# A minibinder for the RimI-like ribosomal protein S18 acetylase of Eoetvoesiella caeni

Target sequence: MISLKLATKDDLPQMANLHKKLYSSSHFTSFFSQELLIKYYGYFFEDTDRVIKAVAHNSNMCGFVVVGSSMAEKINVFKKENRADILKTALCYPKAAAGKVIASLFFKLFDKHEPFSECPFLILSIVSDRSSPTIGPKLLTESKKMAKLQQQERIGLYVRINNIRAVNFYLKNGFSIKGYSTGQFYLEASTS

Starting binder sequence: MVELSDATYRFLARGISKFYEIFARAKLKPKDKKAKKALKEFSPKEMAELGKLLNKAFRGELSEKESKFLEEVARRMLKAAEEVR

Structure prediction before any mutation:
């Protein structure tokens, strides 16, 4: 039995733990310390942001989703305010840092600037320990409800085009591919 | 005009994902002649065209010819990945 609840900043340590456990080494943030991940996710508790946690019957967090607006700006602020810790991570994990550079170079091969209209309300991150097949779909459904309550007609997200499992997951859950930018598909769903 | 199915998008994503593995291998292991040879099978002009056509696909503006080109490039990427293995 999985229940969904709004998270608070008290949940940041568990969110950081799930991120480190479940994100693959292809994501540079998987090499962040717990403390740095707590700071990272802390930037997404603004007025319009919602963090929704999935909680098992034993009260353990088994998943979460972060939705909100101005996500790129918040990520840029995080990077500016934590440059030293991010650099330390890159120095401690030079192979991971090189992998990030290689990925950037690869996706530039497909980078074409074409305009598309991104919706302002985005899913930044969705995490499931997959202890139940319903966790991901429930988090997406609740994300759409939260967007609708804020009178957002659409909810969007980005996923790397080579992350086939994630792309399939979103397509099965009512998202459609609406664009491409810098190695990522832009997908969105109606909140109706 | 052609609107790509979910199955076609998944096939394209699989091809591109395998091509990324070849690209990363060639960059991380400069002496890996198999990976470098496989990369040469895909010209810079062809890669730029792939990017352009992906954008057209999302706007629903692909011709059948362009759709077949996307699938053929993905098929070639999958084949190249098998040969590099």
């Amino acid at each position: 039995m999985i229940s969904l609840k709004l998270a608070t900043k008290d949940d940041l340590p568990q969110m950081a733990n799930l991120h480190k456990k479940l994100y693959s080494s292809s994501h540079f943030t998987s090499f962040f310390s717990q403390e740095l991940l707590i700071k990272y996710y802390g930037y997404f508790f603004e007025d319009t942001d919602r963090v929704i946690k999935a909680v098992a019957h034993n009260s353990n967090m088994c998943g979460f989703v972060v939705v909100g607006s101005s996500m790129a700006e918040k990520i840029n602020v995080f990077k500016k305010e934590n440059r030293a810790d991010i650099l330390k991570t890159a120095l401690c994990y030079p192979k991971a840092a090189a992998g990030k550079v290689i990925a950037s170079l690869f996706f530039k091969l497909f980078d074409k600037h074409e305009p598309f209209s991104e919706c302002p309300f985005l899913i930044l991150s969705i995490v499931s320990d997959r202890s139940s097949p319903t966790i991901g779909p429930k988090l997406l459904t609740e994300s759409k409800k939260m967007a609708k309550l804020q009178q957002q007609e659409r909810i969007g997200l980005y996923v790397r085009i080579n992350n086939i499992r994630a792309v399939n997951f979103y397509l099965k859950n009512g998202f459609s591919i609406k664009g491409y930018s810098t190695g990522q598909f832009y997908l969105e769903a109606s909140t109706s | 005009m052609v609107e790509l199915s979910d199955a076609t998008y998944r096939f394209l994503a699989r091809g591109i994902s395998k091509f990324y593995e070849i690209f990363a291998r060639a960059k991380l292991k400069p002496k890996d002649k198999k990976a470098k040879k496989a990369l040469k099978e895909f010209s810079p002009k062809e890669m730029a065209e792939l990017g352009k056509l992906l954008n057209k696909a999302f706007r629903g503006e692909l011709s059948e010819k362009e759709s077949k080109f996307l699938e053929e490039v993905a098929r070639r990427m999958l084949k190249a990945a098998e040969e590099v293995r």

All structures and effects described here come from computational prediction, and real binding may differ.

## The aromatic contacts of helices 1 and 3

The first candidate changes binder tyrosine 9 to phenylalanine and methionine 47 to glutamine. Tyr9, in helix 1, rests against target Ile177, while Met47, in helix 3, grazes target Leu109 and Phe110. The pair is computed to be strongly unfavorable, and the binder has no reliable placement. Either the lost hydroxyl or the new amide beside nonpolar residues could be responsible.

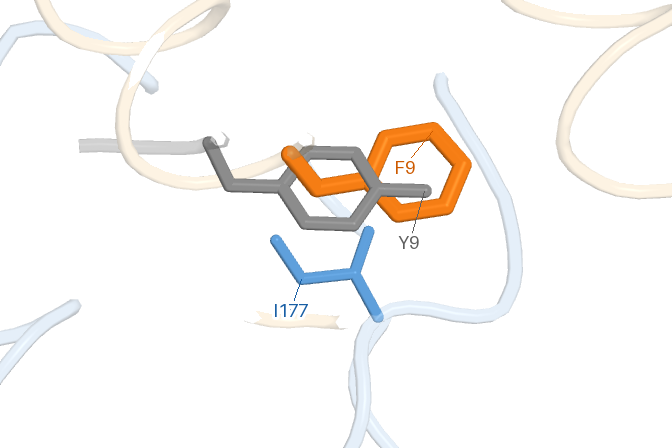
Tyrosine 9 to phenylalanine beside target Ile177, with the old side chain gray, the new one orange and target residues blue. Here and below, any dashes link polar atoms that lie close in one sampled model; the text goes by what most predictions agree on, which may be fewer bonds.

The next changes binder phenylalanine 19 to isoleucine and asparagine 55 to glutamine, residues that touch target Phe106 and Glu114, respectively. Predicted affinity falls sharply, leaving the binding geometry uncertain. Isoleucine may be a poor substitute for a ring against Phe106, but the two effects cannot be separated.

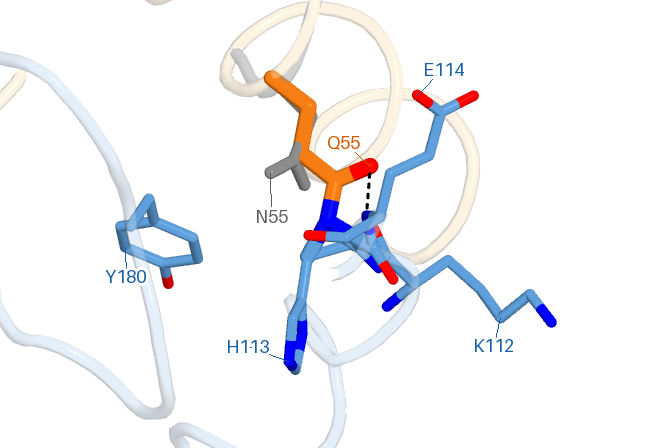
Asparagine 55 to glutamine near target Lys112, His113, Glu114 and Tyr180.

Binder Tyr20 lies against target Ala103 and Phe106, and binder Arg59 forms a salt bridge with target Glu114. Mutating tyrosine 20 to leucine and arginine 59 to tyrosine is predicted to destabilize the complex severely. No dependable arrangement emerges, plausibly because an aromatic contact and a charge pair disappear together.

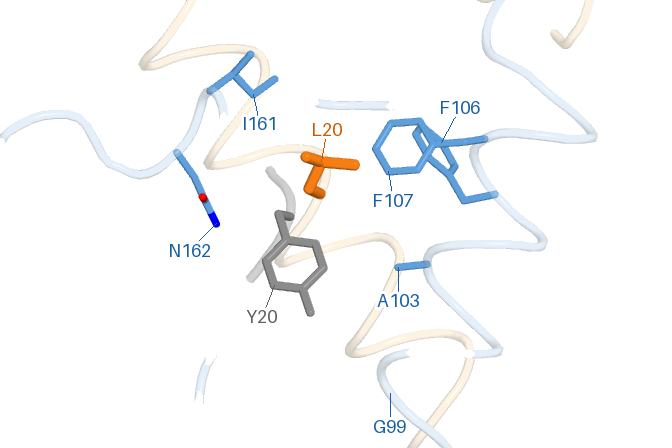
Tyrosine 20 to leucine near target Ala103, Phe106 and Asn162.

Another candidate changes binder tyrosine 20 to arginine and phenylalanine 23 to lysine. Alongside the Tyr20 contacts, Phe23 covers target Ile102, Leu105, Phe106 and Leu109. Predicted binding is greatly reduced, with no trustworthy pose. Burying two charges against this nonpolar helix is probably costly. The starting sequence remains the best design so far.

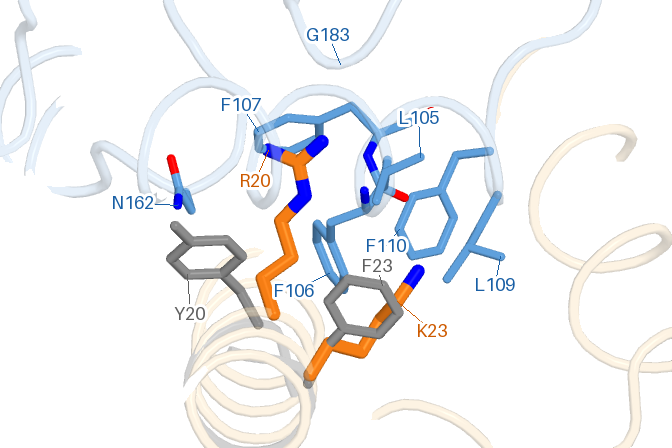
Tyrosine 20 to arginine and phenylalanine 23 to lysine, overlaid on the earlier pose near target Leu105, Phe106 and Leu109.

## The contacts near target Asn168 and Glu114

Binder Arg10 touches target Asn168, and binder Asn55 touches target Glu114. With arginine 10 to isoleucine and asparagine 55 to histidine, predicted affinity rises sharply. Ile10 meets target Val167 and Leu171, while His55 contacts target Lys112, Glu114 and Tyr180 and hydrogen bonds to the Lys112 backbone. A backbone hydrogen bond also joins binder Ala48 to target Leu109. Better nonpolar packing and a ring that can hydrogen bond may both contribute, and both mutations are carried forward.

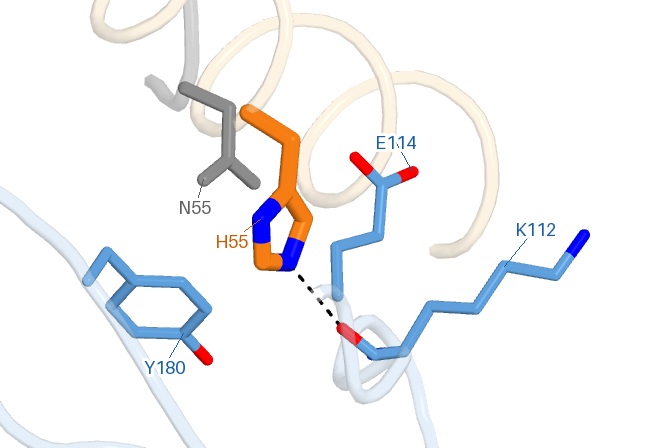
Asparagine 55 to histidine near target Lys112, Glu114 and Tyr180.

The following candidate changes binder tyrosine 20 to methionine and histidine 55 to glutamate, replacing one ring at target Ala103 and Phe106 and another at Lys112, Glu114 and Tyr180. This is predicted to be very harmful, and the binder cannot be placed with confidence. Glutamate may repel target Glu114, and methionine lacks tyrosine's flat face and hydroxyl.

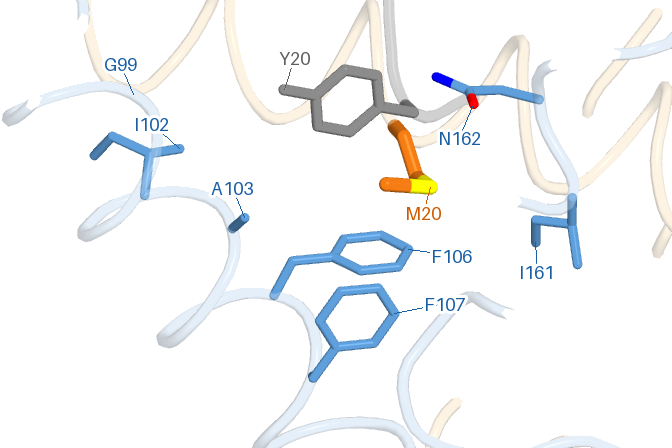
Tyrosine 20 to methionine near target Ile102, Ala103 and Phe106.

## The target's strands and nonpolar helix

Binder tyrosine 9 to phenylalanine now appears alone, at a position touching target Ile177 and Phe185. Relative to the best design so far, it is computed to be highly unfavorable. Phe9 keeps both neighbors, so the contacts do not explain the result, although the hydroxyl is the only chemical difference.

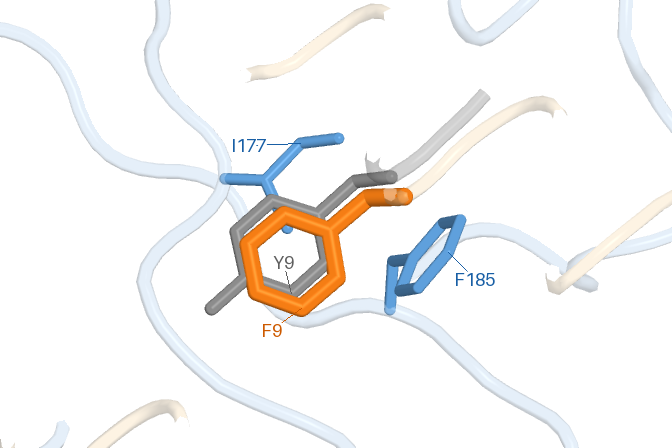
Tyrosine 9 to phenylalanine beside target Ile177 and Phe185.

In helix 3, binder Leu54 leans on target Tyr180. Changing leucine 54 to glutamine is predicted to destabilize the complex greatly, and no reliable pose results. The target's ring probably favors a hydrocarbon neighbor over an amide that must shed water.

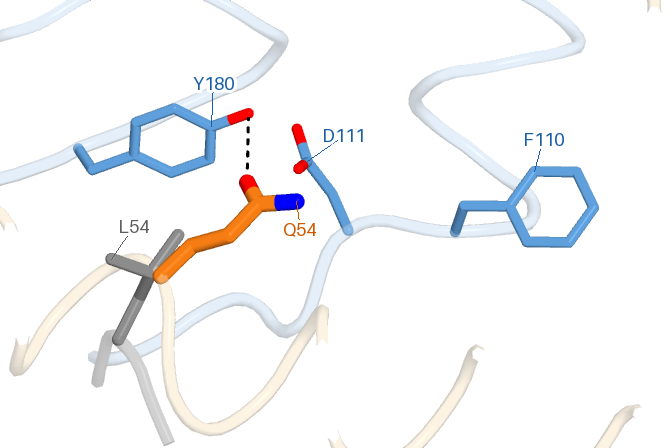
Leucine 54 to glutamine near target Phe110, Asp111 and Tyr180.

Binder phenylalanine 23 to glutamine alters the residue spanning target Ile102, Leu105, Phe106 and Leu109. Predicted affinity falls steeply, and the binder's position becomes uncertain. Like the earlier lysine, glutamine offers a polar tip to a surface that seems to need a broad hydrophobic partner.

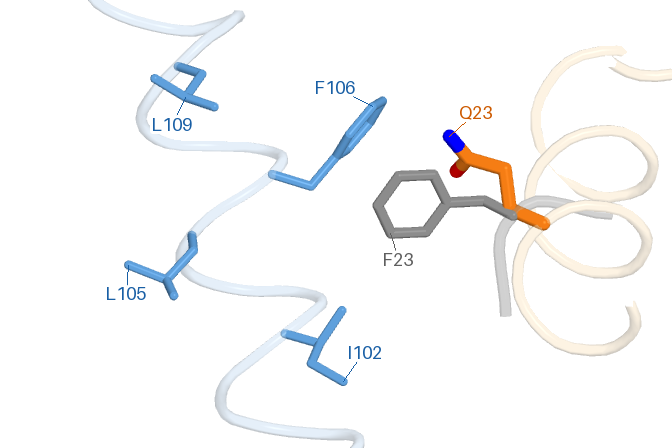
Phenylalanine 23 to glutamine against target Ile102, Leu105, Phe106 and Leu109.

Binder Phe58 lies along the target strand from Ile177 through Tyr180. With phenylalanine 58 to histidine, predicted binding is much reduced. His58 retains target Lys178 and Gly179, adds Phe116 and hydrogen bonds to the Lys178 backbone, but leaves Ile177 and Tyr180. Binder His55 gains a hydrogen bond to the target Tyr180 backbone, while binder Ala48 loses its bond to target Leu109. The new polar bonds apparently cannot replace the larger ring's coverage.

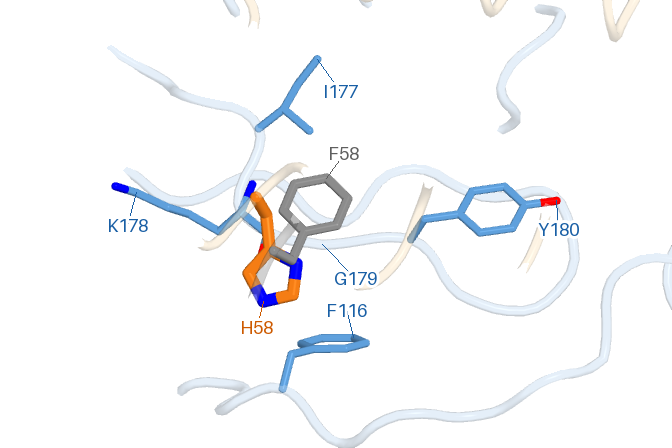
Phenylalanine 58 to histidine near target Phe116 and the strand from Ile177 to Tyr180.

## Along helix 1 and its neighbors

The next candidate changes binder isoleucine 10 to arginine and glutamate 41 to lysine. Ile10 touches target Val167 and Leu171, whereas Glu41, in helix 2, makes no persistent target contact. The combination is predicted to be very harmful. Arg10 keeps Leu171 and hydrogen bonds to target Asn168 but loses Val167, and Lys41 stays out of contact. Position 10 is the likelier cause, although the charge reversal could also matter.

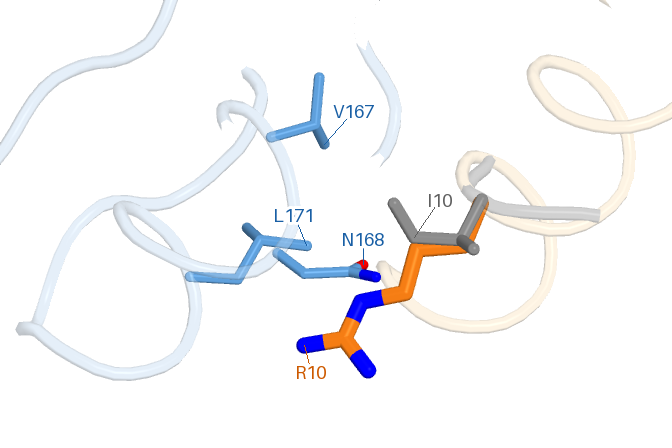
Isoleucine 10 to arginine near target Val167, Asn168 and Leu171.

Binder isoleucine 10 to threonine is then paired with lysine 27 to glutamine, changing the same Val167 and Leu171 contact and another with target Ile102. Predicted affinity drops markedly. Gln27 still reaches Ile102, but Thr10 only brushes target Val167, Asn168 and Leu171. Threonine may be too small and polar for this patch.

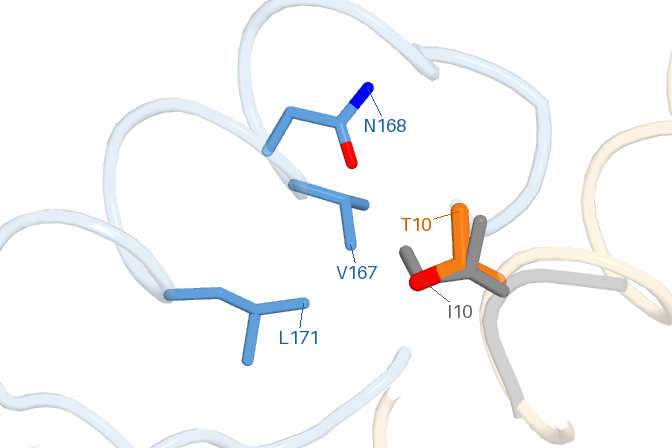
Isoleucine 10 to threonine near target Val167, Asn168 and Leu171.

Binder Ile16 sits among target Phe106, Phe110 and Ile161, and binder Phe58 covers the Ile177 to Tyr180 strand. Changing isoleucine 16 to tyrosine and phenylalanine 58 to glutamine is computed to be strongly unfavorable, with no credible placement. Tyrosine may crowd its site while glutamine leaves the strand poorly covered.

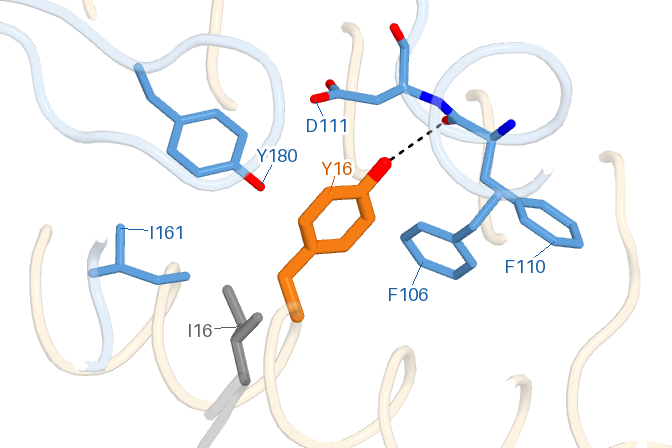
Isoleucine 16 to tyrosine near target Phe106, Phe110 and Ile161.

Binder tyrosine 9 to glutamate replaces the ring touching target Ile177 and Phe185. Predicted binding is greatly reduced, and the pose is unresolved. A carboxylate probably suits these nonpolar neighbors poorly. Since phenylalanine also fares badly, the position may need both ring and hydroxyl. The Ile10 and His55 variant remains the best design so far.

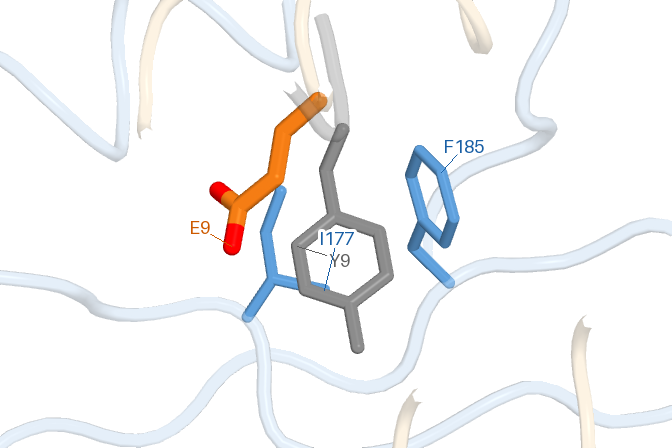
Tyrosine 9 to glutamate, overlaid on the earlier pose beside target Ile177 and Phe185.

## The center and edges of the interface

Binder Gly51, in helix 3, makes only glancing contact with target Phe110. Changing glycine 51 to histidine is predicted to stabilize the complex. His51 contacts target Phe106, Phe110, Asp111 and Tyr180, with hydrogen bonds to Tyr180 and the Phe110 backbone. Binder Phe23 gains target Phe110, and binder His55 hydrogen bonds to target Asp111. In exchange, binder Ile16 loses target Phe106 and Phe110, and binder Met47 loses target Leu109. The ring likely fills space that glycine leaves empty, and the mutation is retained.

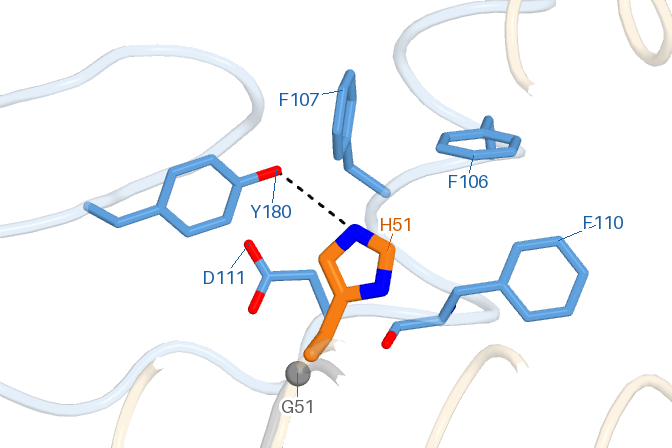
Glycine 51 to histidine among target Phe106, Phe110, Asp111 and Tyr180.

In this background, binder Ile10 touches target Ile164 and Leu171, and binder Leu28 touches target Ile102. Mutating isoleucine 10 to arginine and leucine 28 to asparagine is predicted to be very harmful. Arg10 meets target Val167 and Leu171 and hydrogen bonds to Asn168, while Asn28 scarcely reaches Ile102. Binder Arg14 loses target Ile164, binder Phe58 loses target Phe185, and binder Ser17 loses its hydrogen bond to the target Asn162 backbone. Either mutation could be loosening the fit.

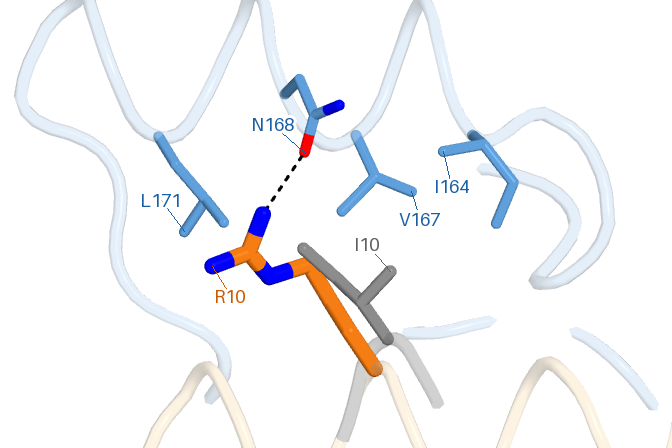
Isoleucine 10 to arginine near target Ile164, Val167, Asn168 and Leu171.

Another candidate changes binder alanine 13 to methionine and phenylalanine 58 to glutamine. Ala13 nestles against target Ile161 and Phe185, and Phe58 spans Phe185 and the Ile177 to Tyr180 strand. Predicted affinity falls sharply, without a dependable pose. Methionine may overfill a tight site, but the loss of Phe58 could suffice, given the histidine result.

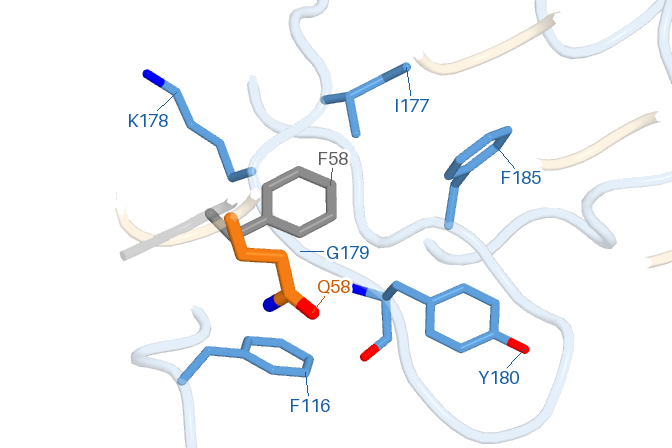
Phenylalanine 58 to glutamine near target Ile177, Lys178, Gly179, Tyr180 and Phe185.

Binder Met47 rests on target Phe110, which binder Ala48 touches only lightly. With methionine 47 to valine and alanine 48 to lysine, predicted binding is improved. Both new residues contact Phe110, although binder His51 loses its hydrogen bond to target Tyr180. Valine and the hydrocarbon stem of lysine may enclose the ring better, but their contributions are not separable. Both mutations are kept.

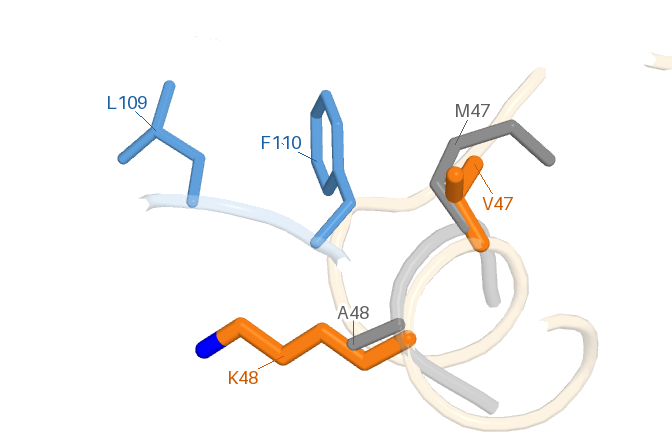
Methionine 47 to valine and alanine 48 to lysine beside target Leu109 and Phe110.

## The complete interface

This last candidate is the best overall, carrying Ile10, Val47, Lys48, His51 and His55. Its interface is modeled with confidence, and its predicted binding is greatly improved over the start.

Final binder sequence: MVELSDATYIFLARGISKFYEIFARAKLKPKDKKAKKALKEFSPKEVKELHKLLHKAFRGELSEKESKFLEEVARRMLKAAEEVR

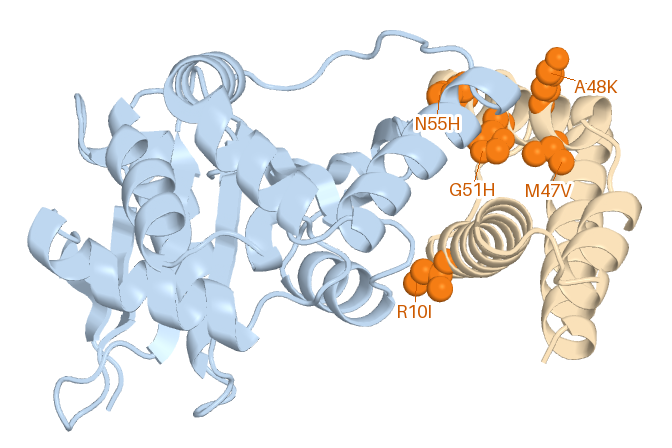
The final complex, with the target pale blue, the binder pale orange and side chains that differ from the start as orange spheres.

The predictions favor broad nonpolar coverage of the target helix from Ile102 to Phe110. Binder Phe19, Tyr20 and Phe23 supply aromatic rings, with Tyr20 also hydrogen bonding to the target Ala103 backbone, while Leu28, Val47 and Lys48 cover the ends. On the target's strands, the preferred binder residues are tyrosine at 9, leucine at 54 and phenylalanine at 58.

Between these surfaces, the predictions favor histidine at binder position 51, where a ring can reach target Phe106, Phe110, Asp111 and Tyr180. With less certainty, because the evidence comes from paired mutations, they favor isoleucine at 10 near target Ile164, compact nonpolar residues at 13 and 16, histidine at 55 near target Asp111, and arginine at 59 opposite target Glu114.

The changes to avoid, according to the predictions, are polar replacements at binder positions 23, 54 and 58, and removal of the Tyr9 hydroxyl. A new hydrogen bond appears to be a poor trade when it costs close nonpolar packing.